# Substitutions in a nanobody designed against glycine cleavage system H protein

The target was glycine cleavage system H protein.

Target sequence: MALIKYTEDHEYISVEDGVGTIGITDYAQGKLGDVTFVELPKIGEKVKQGQPIAVVESVKAASDIYSPVSGEVVEINEILNDKPELINQEPEAGAWIYKLTLSDVAELDKLMDQDAYLAYASAEG

Starting nanobody, numbered sequentially along the chain: QVQLVESGGGLVQAGGSLRLSCAASESISSYTAMGWFRQAPGPEREFVATILLSDGSTYYRNSVKGRFTISRDNAKNTVYLQMNNMKPEDTAVYYCAAFERSESNPDKFDVYWGQGTQVTVSS

A model of the two together, with the target as the first chain:
Amino acid sequence: MALIKYTEDHEYISVEDGVGTIGITDYAQGKLGDVTFVELPKIGEKVKQGQPIAVVESVKAASDIYSPVSGEVVEINEILNDKPELINQEPEAGAWIYKLTLSDVAELDKLMDQDAYLAYASAEG
Amino acid sequence: QVQLVESGGGLVQAGGSLRLSCAASESISSYTAMGWFRQAPGPEREFVATILLSDGSTYYRNSVKGRFTISRDNAKNTVYLQMNNMKPEDTAVYYCAAFERSESNPDKFDVYWGQGTQVTVSS
């Protein structure tokens, strides 16, 4: 069973067996509008919690994607190179952006659970 | 519908402390979450802190972690925000919110707001 956590910058991380799958929430893709380009990280890239690691560009703007946790990238979703609009269609399913191995599992403890995130996103408008 | 009344706002010097209270007109245990948001001059309300009422889990905006603490007293139907080591950028109107899962969309909450309390941090 996966542990799912969220950030105030609208990223999700789904953790199973020490590997986190990261993307943006359905709320975030709605705010961005039509996604036209995704800048993926590189496999082997190391990142610290809160650092920018990817970019999602829409017709409205480019937004940095920040890593929810510290770790090392082990997989990227290369379909997004050809079909960035999948971010709009399946943001929390087929349009995951990258996976990493977590270097500090304790960093998950302060991230939002689903109910906390849904409350936050509902209030942000 | 719940009515939320904030209190405890005021003027404080930088480095000082304030405790905000949010009294609910009915049992807070009936909601999924309660929280504090703030609005400085401008259109955006900014997340400050949330508490899940089922298990007491708390969540904070990064800029207030370690300085602010959200808590609850179920017997008094009240949620608190203890604000320590306050900074001029904490100046805002602070709003209490209660969250009830929407019947029509389980991925959203219905949000009930208080009327707000002014907090001013002078340097």
């Amino acid at each position: 069973m996966a542990l799912i956590k969220y950030t105030e910058d609208h990223e999700y991380i789904s953790v199973e067996d020490g590997v986190g799958t990261i993307g943006i929430t359905d709320y975030a893709q709605g705010k961005l509008g039509d996604v036209t380009f995704v800048e993926l990280p590189k496999i082997g890239e190391k990142v610290k919690q809160g650092q920018p690691i990817a970019v999602v560009e829409s017709v409205k703007a480019a937004s940095d994607i920040y890593s929810p946790v510290s770790g090392e990238v082990v997989e990227i979703n290369e379909i997004l190179n050809d079909k960035p609009e999948l971010i709009n269609q399946e943001p929390e399913a087929g349009a995951w952006i990258y996976k990493l191995t977590l270097s500090d599992v304790a960093e998950l403890d302060k991230l939002m659970d689903q109910d906390a995130y849904l409350a936050y996103a509902s209030a942000e408008g | 519908q719940v009515q939320l009344v904030e209190s405890g706002g005021g003027l404080v010097q930088a480095g000082g402390s304030l405790r905000l209270s949010c009294a609910a007109s009915e049992s807070i245990s009936s909601y999924t979450a309660m929280g504090w948001f703030r609005q400085a001059p401008g259109p955006e309300r900014e997340f400050v802190a949330t508490i899940l009422l089922s298990d007491g889990s708390t969540y904070y905006r990064n800029s207030v972690k370690g300085r602010f603490t959200i808590s609850r007293d179920n017997a008094k139907n009240t949620v608190y925000l203890q604000m320590n080591n306050m900074k001029p950028e904490d100046t805002a109107v602070y709003y209490c919110a209660a969250f009830e899962r929407s019947e029509s969309n389980p991925d959203k909450f219905d949000v009930y707001w208080g009327q707000g309390t002014q907090v001013t941090v002078s340097s």

All structures and effects on binding reported here were computed, not measured in an experiment.

## CDR1, CDR2 and CDR3 near the target's aspartates

The first variant carried T32V in CDR1, where the threonine had rested against target D115. Predicted affinity increased. V32 met the same residue, so the contacts did not explain the gain, although a methyl group may have been easier to shield from water than the hydroxyl it replaced. This variant became the baseline, the best design so far and the parent of the next variant.

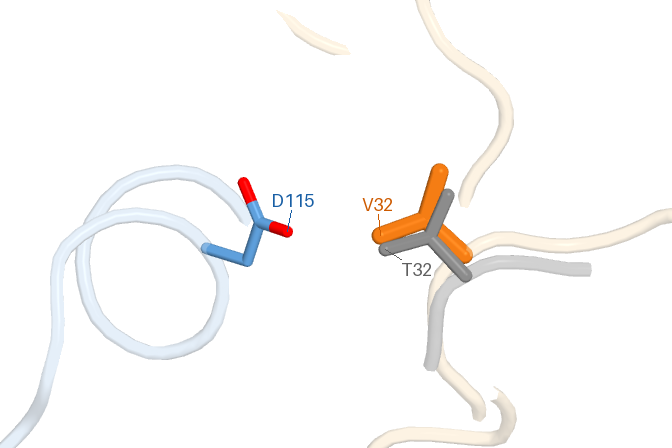
T32V beside target D115, with the old side chain in gray, the new one in orange and target residues in blue. Each close-up shows one of several predicted models, with close polar atoms joined by dashes; the text follows the consensus of the predictions, so the two can differ.

L52V and D107R were then made together. In CDR2, L52 had lain against target D115 and A116, while D107 in CDR3 had only grazed target L118. The pair was predicted to stabilize the complex. V52 kept the leucine's partners, and R107 formed a salt bridge with target D26. Elsewhere, binder F47 reached target E8, and binder D55 came near the similarly charged target D113. Reversing the charge near D26 was a plausible source of the gain, but neither substitution was tested alone. Both joined the baseline.

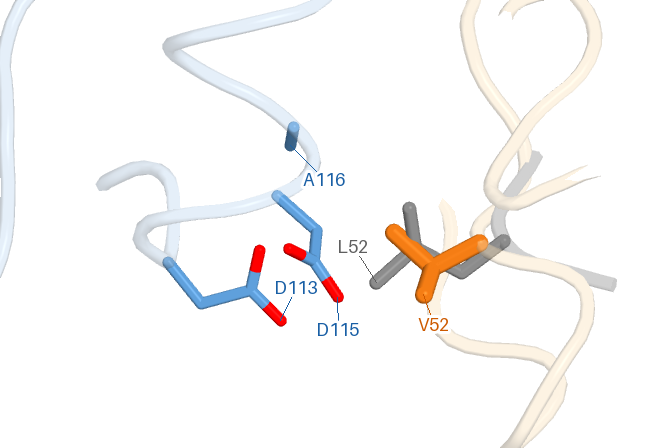
L52V with target D113, D115 and A116.

Y59W replaced a CDR2 tyrosine that had contacted target L111, M112, D113 and A116, with a hydrogen bond to D113. The modelled interaction became much weaker. W59 retained the nonpolar partners but lost D113, and binder F47 lost contact with target E8 and M112. The larger ring probably could not reproduce the tyrosine's hydrogen-bond geometry and may have disturbed the neighbouring fit. Y59 was kept.

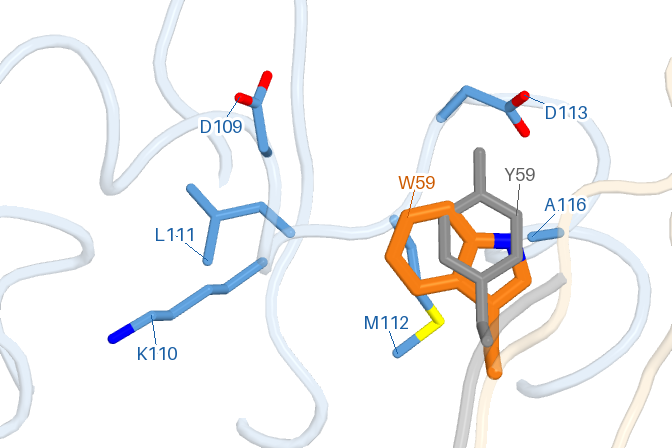
Y59W with target D109, K110, L111, M112, D113 and A116.

V52N put an amide where valine had touched target D115 and A116. Predicted affinity fell sharply. N52 only brushed D115 and no longer met A116, while binder F47 lost target E8. Asparagine is costly to remove from water unless it finds hydrogen-bond partners, and this site appeared better suited to a nonpolar side chain. The baseline retained V52.

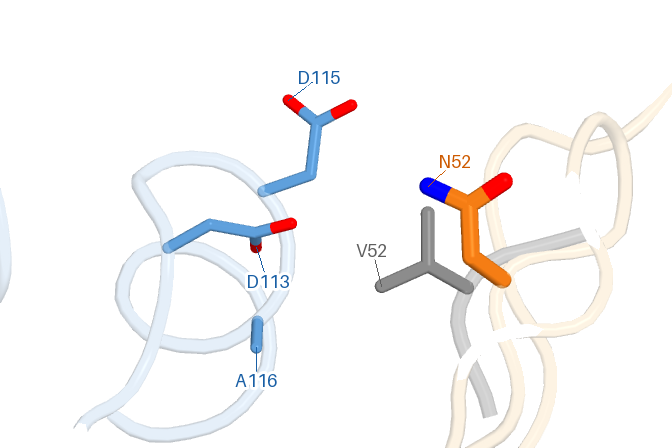
V52N with target D113, D115 and A116.

## Around the target's C-terminal helix

The next variant combined A33K with F109D. A33 in CDR1 had made marginal contact with target A119. F109 in CDR3 had covered target D115, L118 and A119 and made a backbone hydrogen bond to S122. By the model, this variant was far less likely to bind. It could not be placed reliably on the target, leaving its contacts unknown. Exchanging an aromatic ring for a negative charge beside D115 was one likely problem, and crowding by the lysine was another. Neither substitution was retained.

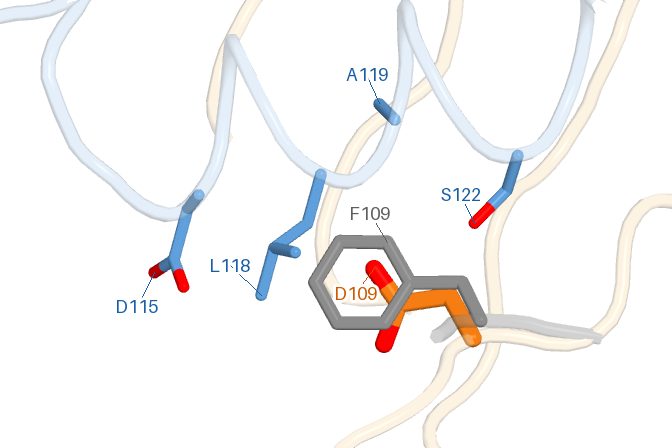
F109D laid onto the earlier design's pose, with target D115, L118, A119 and S122.

R107Y was paired with V111T, both in CDR3. The arginine had supplied the salt bridge to target D26, and the valine had sat against target S122. Together the substitutions were predicted to destabilize the complex greatly, and no dependable binding geometry emerged. Tyrosine lacks the charge needed for the salt bridge, while threonine makes a nonpolar contact more polar, so either could have contributed. The baseline was unchanged.

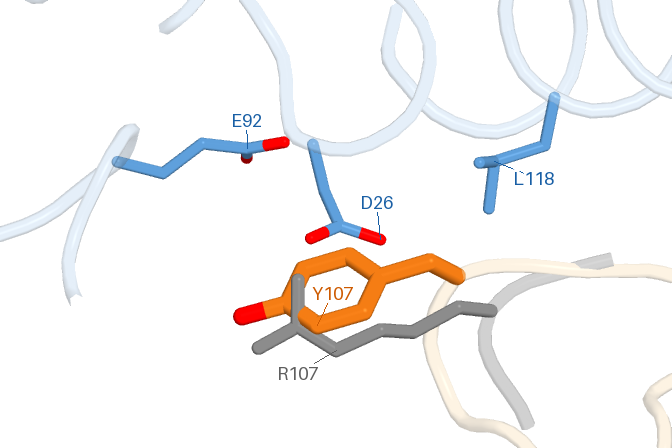
R107Y with target D26, E92 and L118.

R101I and K108L removed positive charges from CDR3. R101 had formed a salt bridge with target D115, whereas K108 had scarcely reached target S122. The modelled interaction grew stronger. I101 had no persistent target contact, but L108 settled against target Y27, A121 and S122, and binder F99 gained contact with S122. The leucine's fit against aromatic and small residues may have outweighed the lost salt bridge, which could have been worth little if exposed to water. The two effects were not separated, and both substitutions entered the baseline.

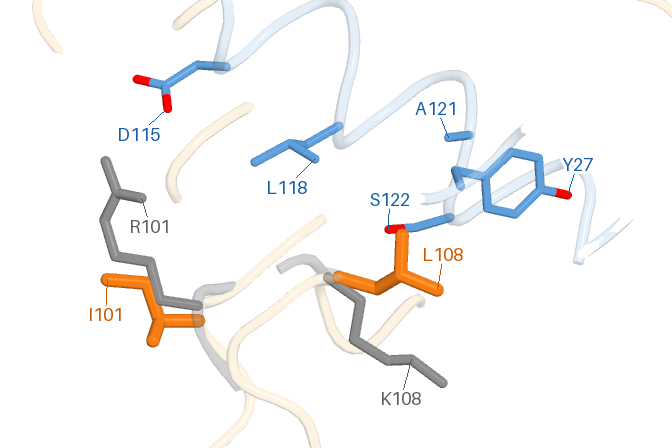
K108L and R101I with target Y27, D115, L118, A121 and S122.

## Contacts at target D113, D26 and Y27 and along the helix

Y59F and R107Y altered the residues that had provided the hydrogen bond to target D113 and the salt bridge to target D26, respectively. Predicted affinity decreased. F59 touched everything the tyrosine had, but without the hydrogen bond, and Y107 only skimmed target D26 and L118. The loss of either polar interaction, or both, probably accounted for the decline. Y59 and R107 stayed in the baseline.

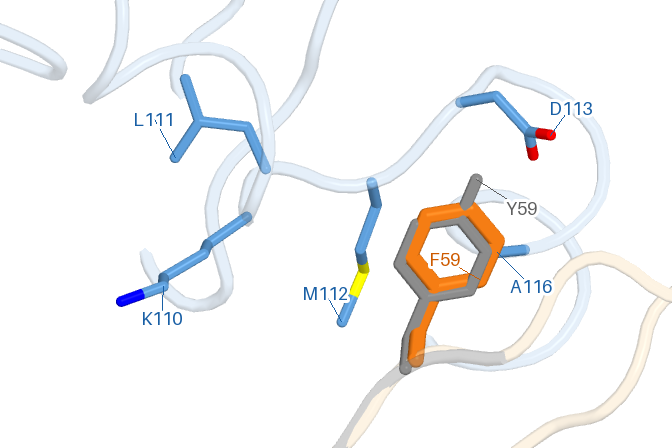
Y59F with target K110, L111, M112, D113 and A116.

L108N, made alone, replaced the leucine lying against target Y27, A121 and S122. It was expected to hurt binding severely, and the model gave no trustworthy arrangement of the complex. Because asparagine is close to leucine in shape but polar, the result suggested that hydrophobic contact mattered at this position. L108 was kept.

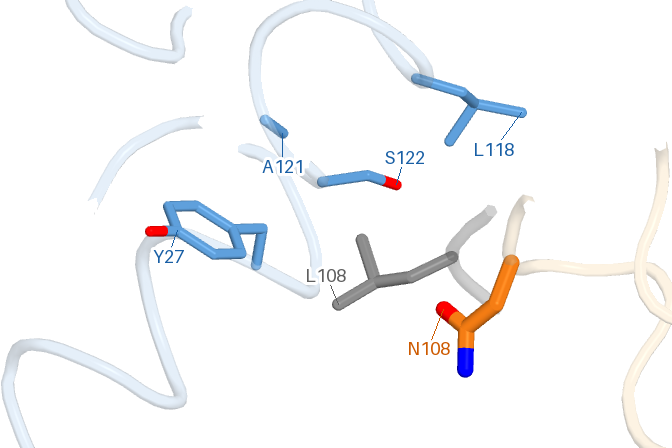
L108N with target Y27, L118, A121 and S122.

V32R was tested with F99I. V32 had adjoined target D115, and the F99 ring in CDR3 had spanned target A119, S122 and A123. The model rated this variant much less likely to bind and left its placement uncertain, so there was no evidence that R32 paired with D115. Arginine may have been too long for the site, or isoleucine unable to cover the small helix residues as a flat ring did. Both were discarded.

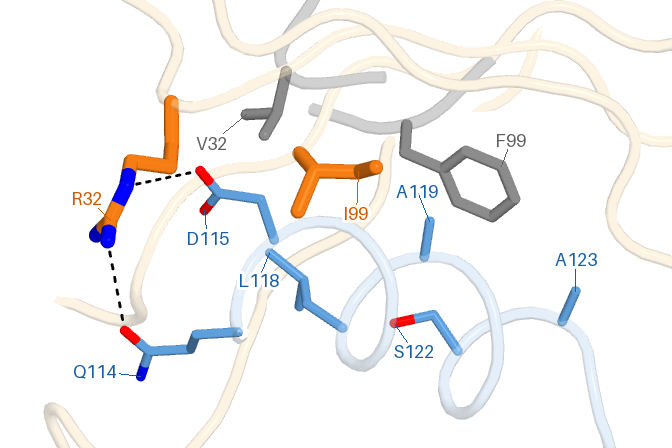
F99I and V32R with target Q114, D115, L118, A119, S122 and A123.

R107D and L108K restored the starting residues where arginine had engaged target D26 and leucine had met target Y27, A121 and S122. A large drop in predicted affinity followed. D107 made only glancing contact with target L118, as did K108 with L118 and S122, and binder F99 lost S122. This supported a role for the adjacent salt bridge and hydrophobic contact in anchoring CDR3, without showing which mattered more. The baseline kept R107 and L108.

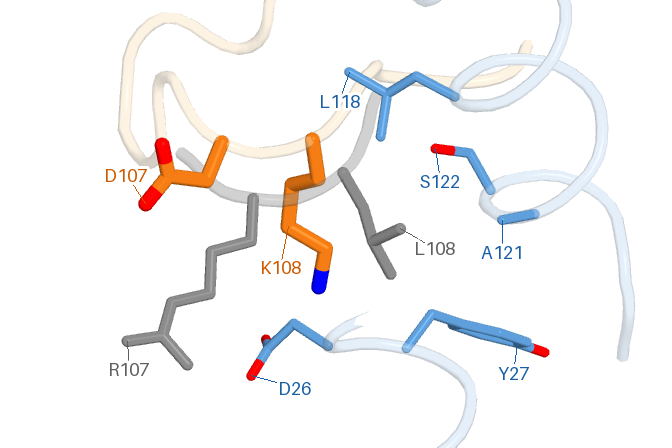
L108K and R107D with target D26, Y27, L118, A121 and S122.

Another variant combined Y59H with L108M. Y59 had lain along target L111, M112, D113 and A116, and L108 against target Y27, A121 and S122. The modelled interaction weakened. M108 preserved the leucine's partners, but H59 kept only L111 and M112 and lost the hydrogen bond to D113. Binder S57 gained a hydrogen bond to target D113, while binder F47 lost target M112. These changes pointed to the shorter histidine as the likelier cause, although the more flexible methionine could also have carried a cost. Neither was adopted.

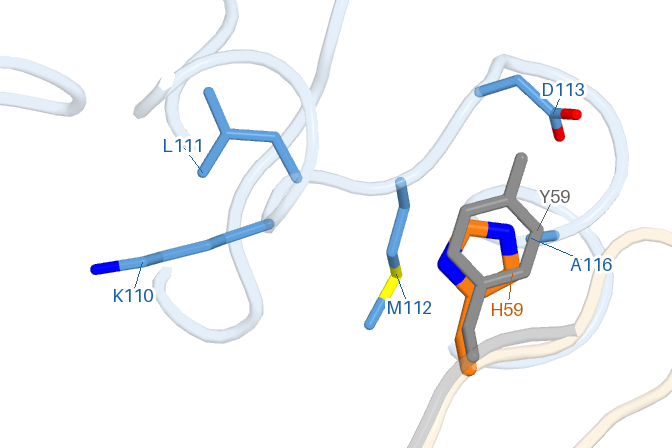
Y59H with target K110, L111, M112, D113 and A116.

## The surface around target A119 and S122

F99M and L108F removed a ring from one CDR3 position and added one at another. F99 had contacted target A119, S122 and A123, and L108 had contacted target Y27, A121 and S122. The combination was predicted to be strongly destabilizing, and its structure was too uncertain to assign contacts. Methionine may have offered too little flat surface, or phenylalanine may have been too bulky beside Y27. The baseline stood.

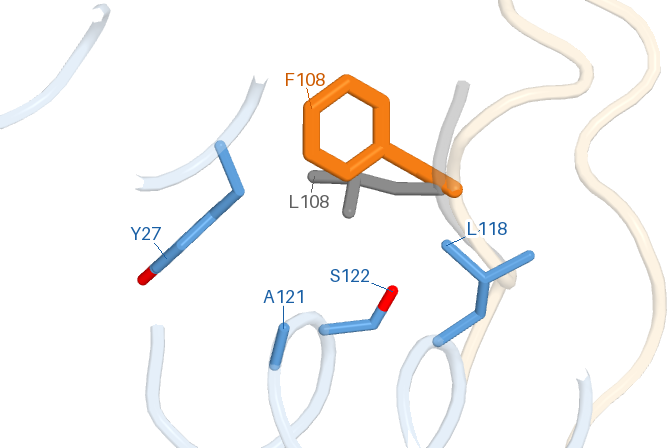
L108F with target Y27, L118, A121 and S122.

V32I and F99W enlarged the valine beside target D115 and the phenylalanine over target A119, S122 and A123. Binding became far less likely, by the model, which found no reliable orientation for the nanobody. Both side chains remained hydrophobic, so limited room at one or both sites was a reasonable inference. V32 and F99 were retained.

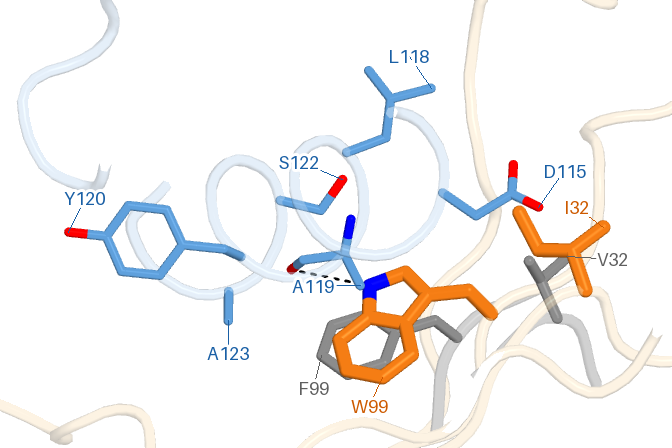
F99W and V32I with target D115, L118, A119, Y120, S122 and A123.

F99Y and F109Y each added a hydroxyl to a CDR3 ring. F99 had rested on target A119, S122 and A123, and F109 on target D115, L118 and A119. Predicted affinity decreased markedly. Y99 lost S122, whereas Y109 kept its contacts, including the backbone hydrogen bond to S122, and added a hydrogen bond to D115. These modest changes did not explain so large a decline, though burying the hydroxyls may have cost more than the new bond returned. Neither substitution was carried forward.

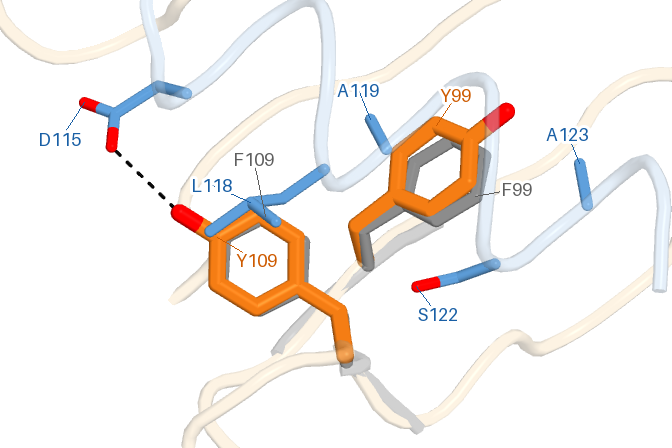
F109Y and F99Y with target D115, L118, A119, S122 and A123.

## The whole interface

The best design was the baseline carrying T32V, L52V, R101I, D107R and K108L. Its predicted affinity was far higher than that of the starting nanobody, and its interface was modelled with confidence.

Final sequence: QVQLVESGGGLVQAGGSLRLSCAASESISSYVAMGWFRQAPGPEREFVATIVLSDGSTYYRNSVKGRFTISRDNAKNTVYLQMNNMKPEDTAVYYCAAFEISESNPRLFDVYWGQGTQVTVSS

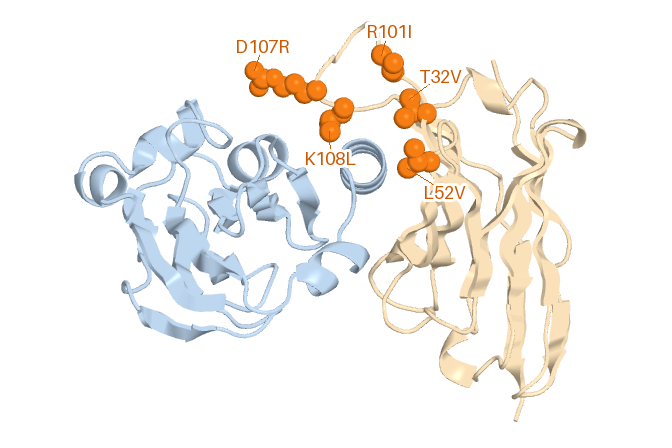
The final complex, with the target in pale blue, the binder in pale orange and side chains that differ from the start as orange spheres.

The predictions favored a binder that covered the target's alanine-rich C-terminal helix with closely fitting nonpolar side chains. These were phenylalanines at binder positions 99 and 109 around target A119, compact valines at 32 and 52 near target D115, and leucine at 108 against target Y27, A121 and S122. Binder F37, F47, T50, V111 and W113 completed the surface, but their individual contributions were not tested. The favored polar contacts were a hydrogen bond from tyrosine 59 to target D113 and a salt bridge from arginine 107 to target D26. The salt bridge from position 101 was dispensable, at least alongside K108L.

The clearest changes to avoid, by the model, were asparagine at binder position 52 or 108 and tryptophan at 59, each tested alone. Every variant that replaced F99, R107 or F109 also lowered predicted affinity, although always in combination with another substitution. Overall, the predictions favored preserving the size and nonpolar character of the side chains on the helix over adding bulk, charge or hydroxyl groups there.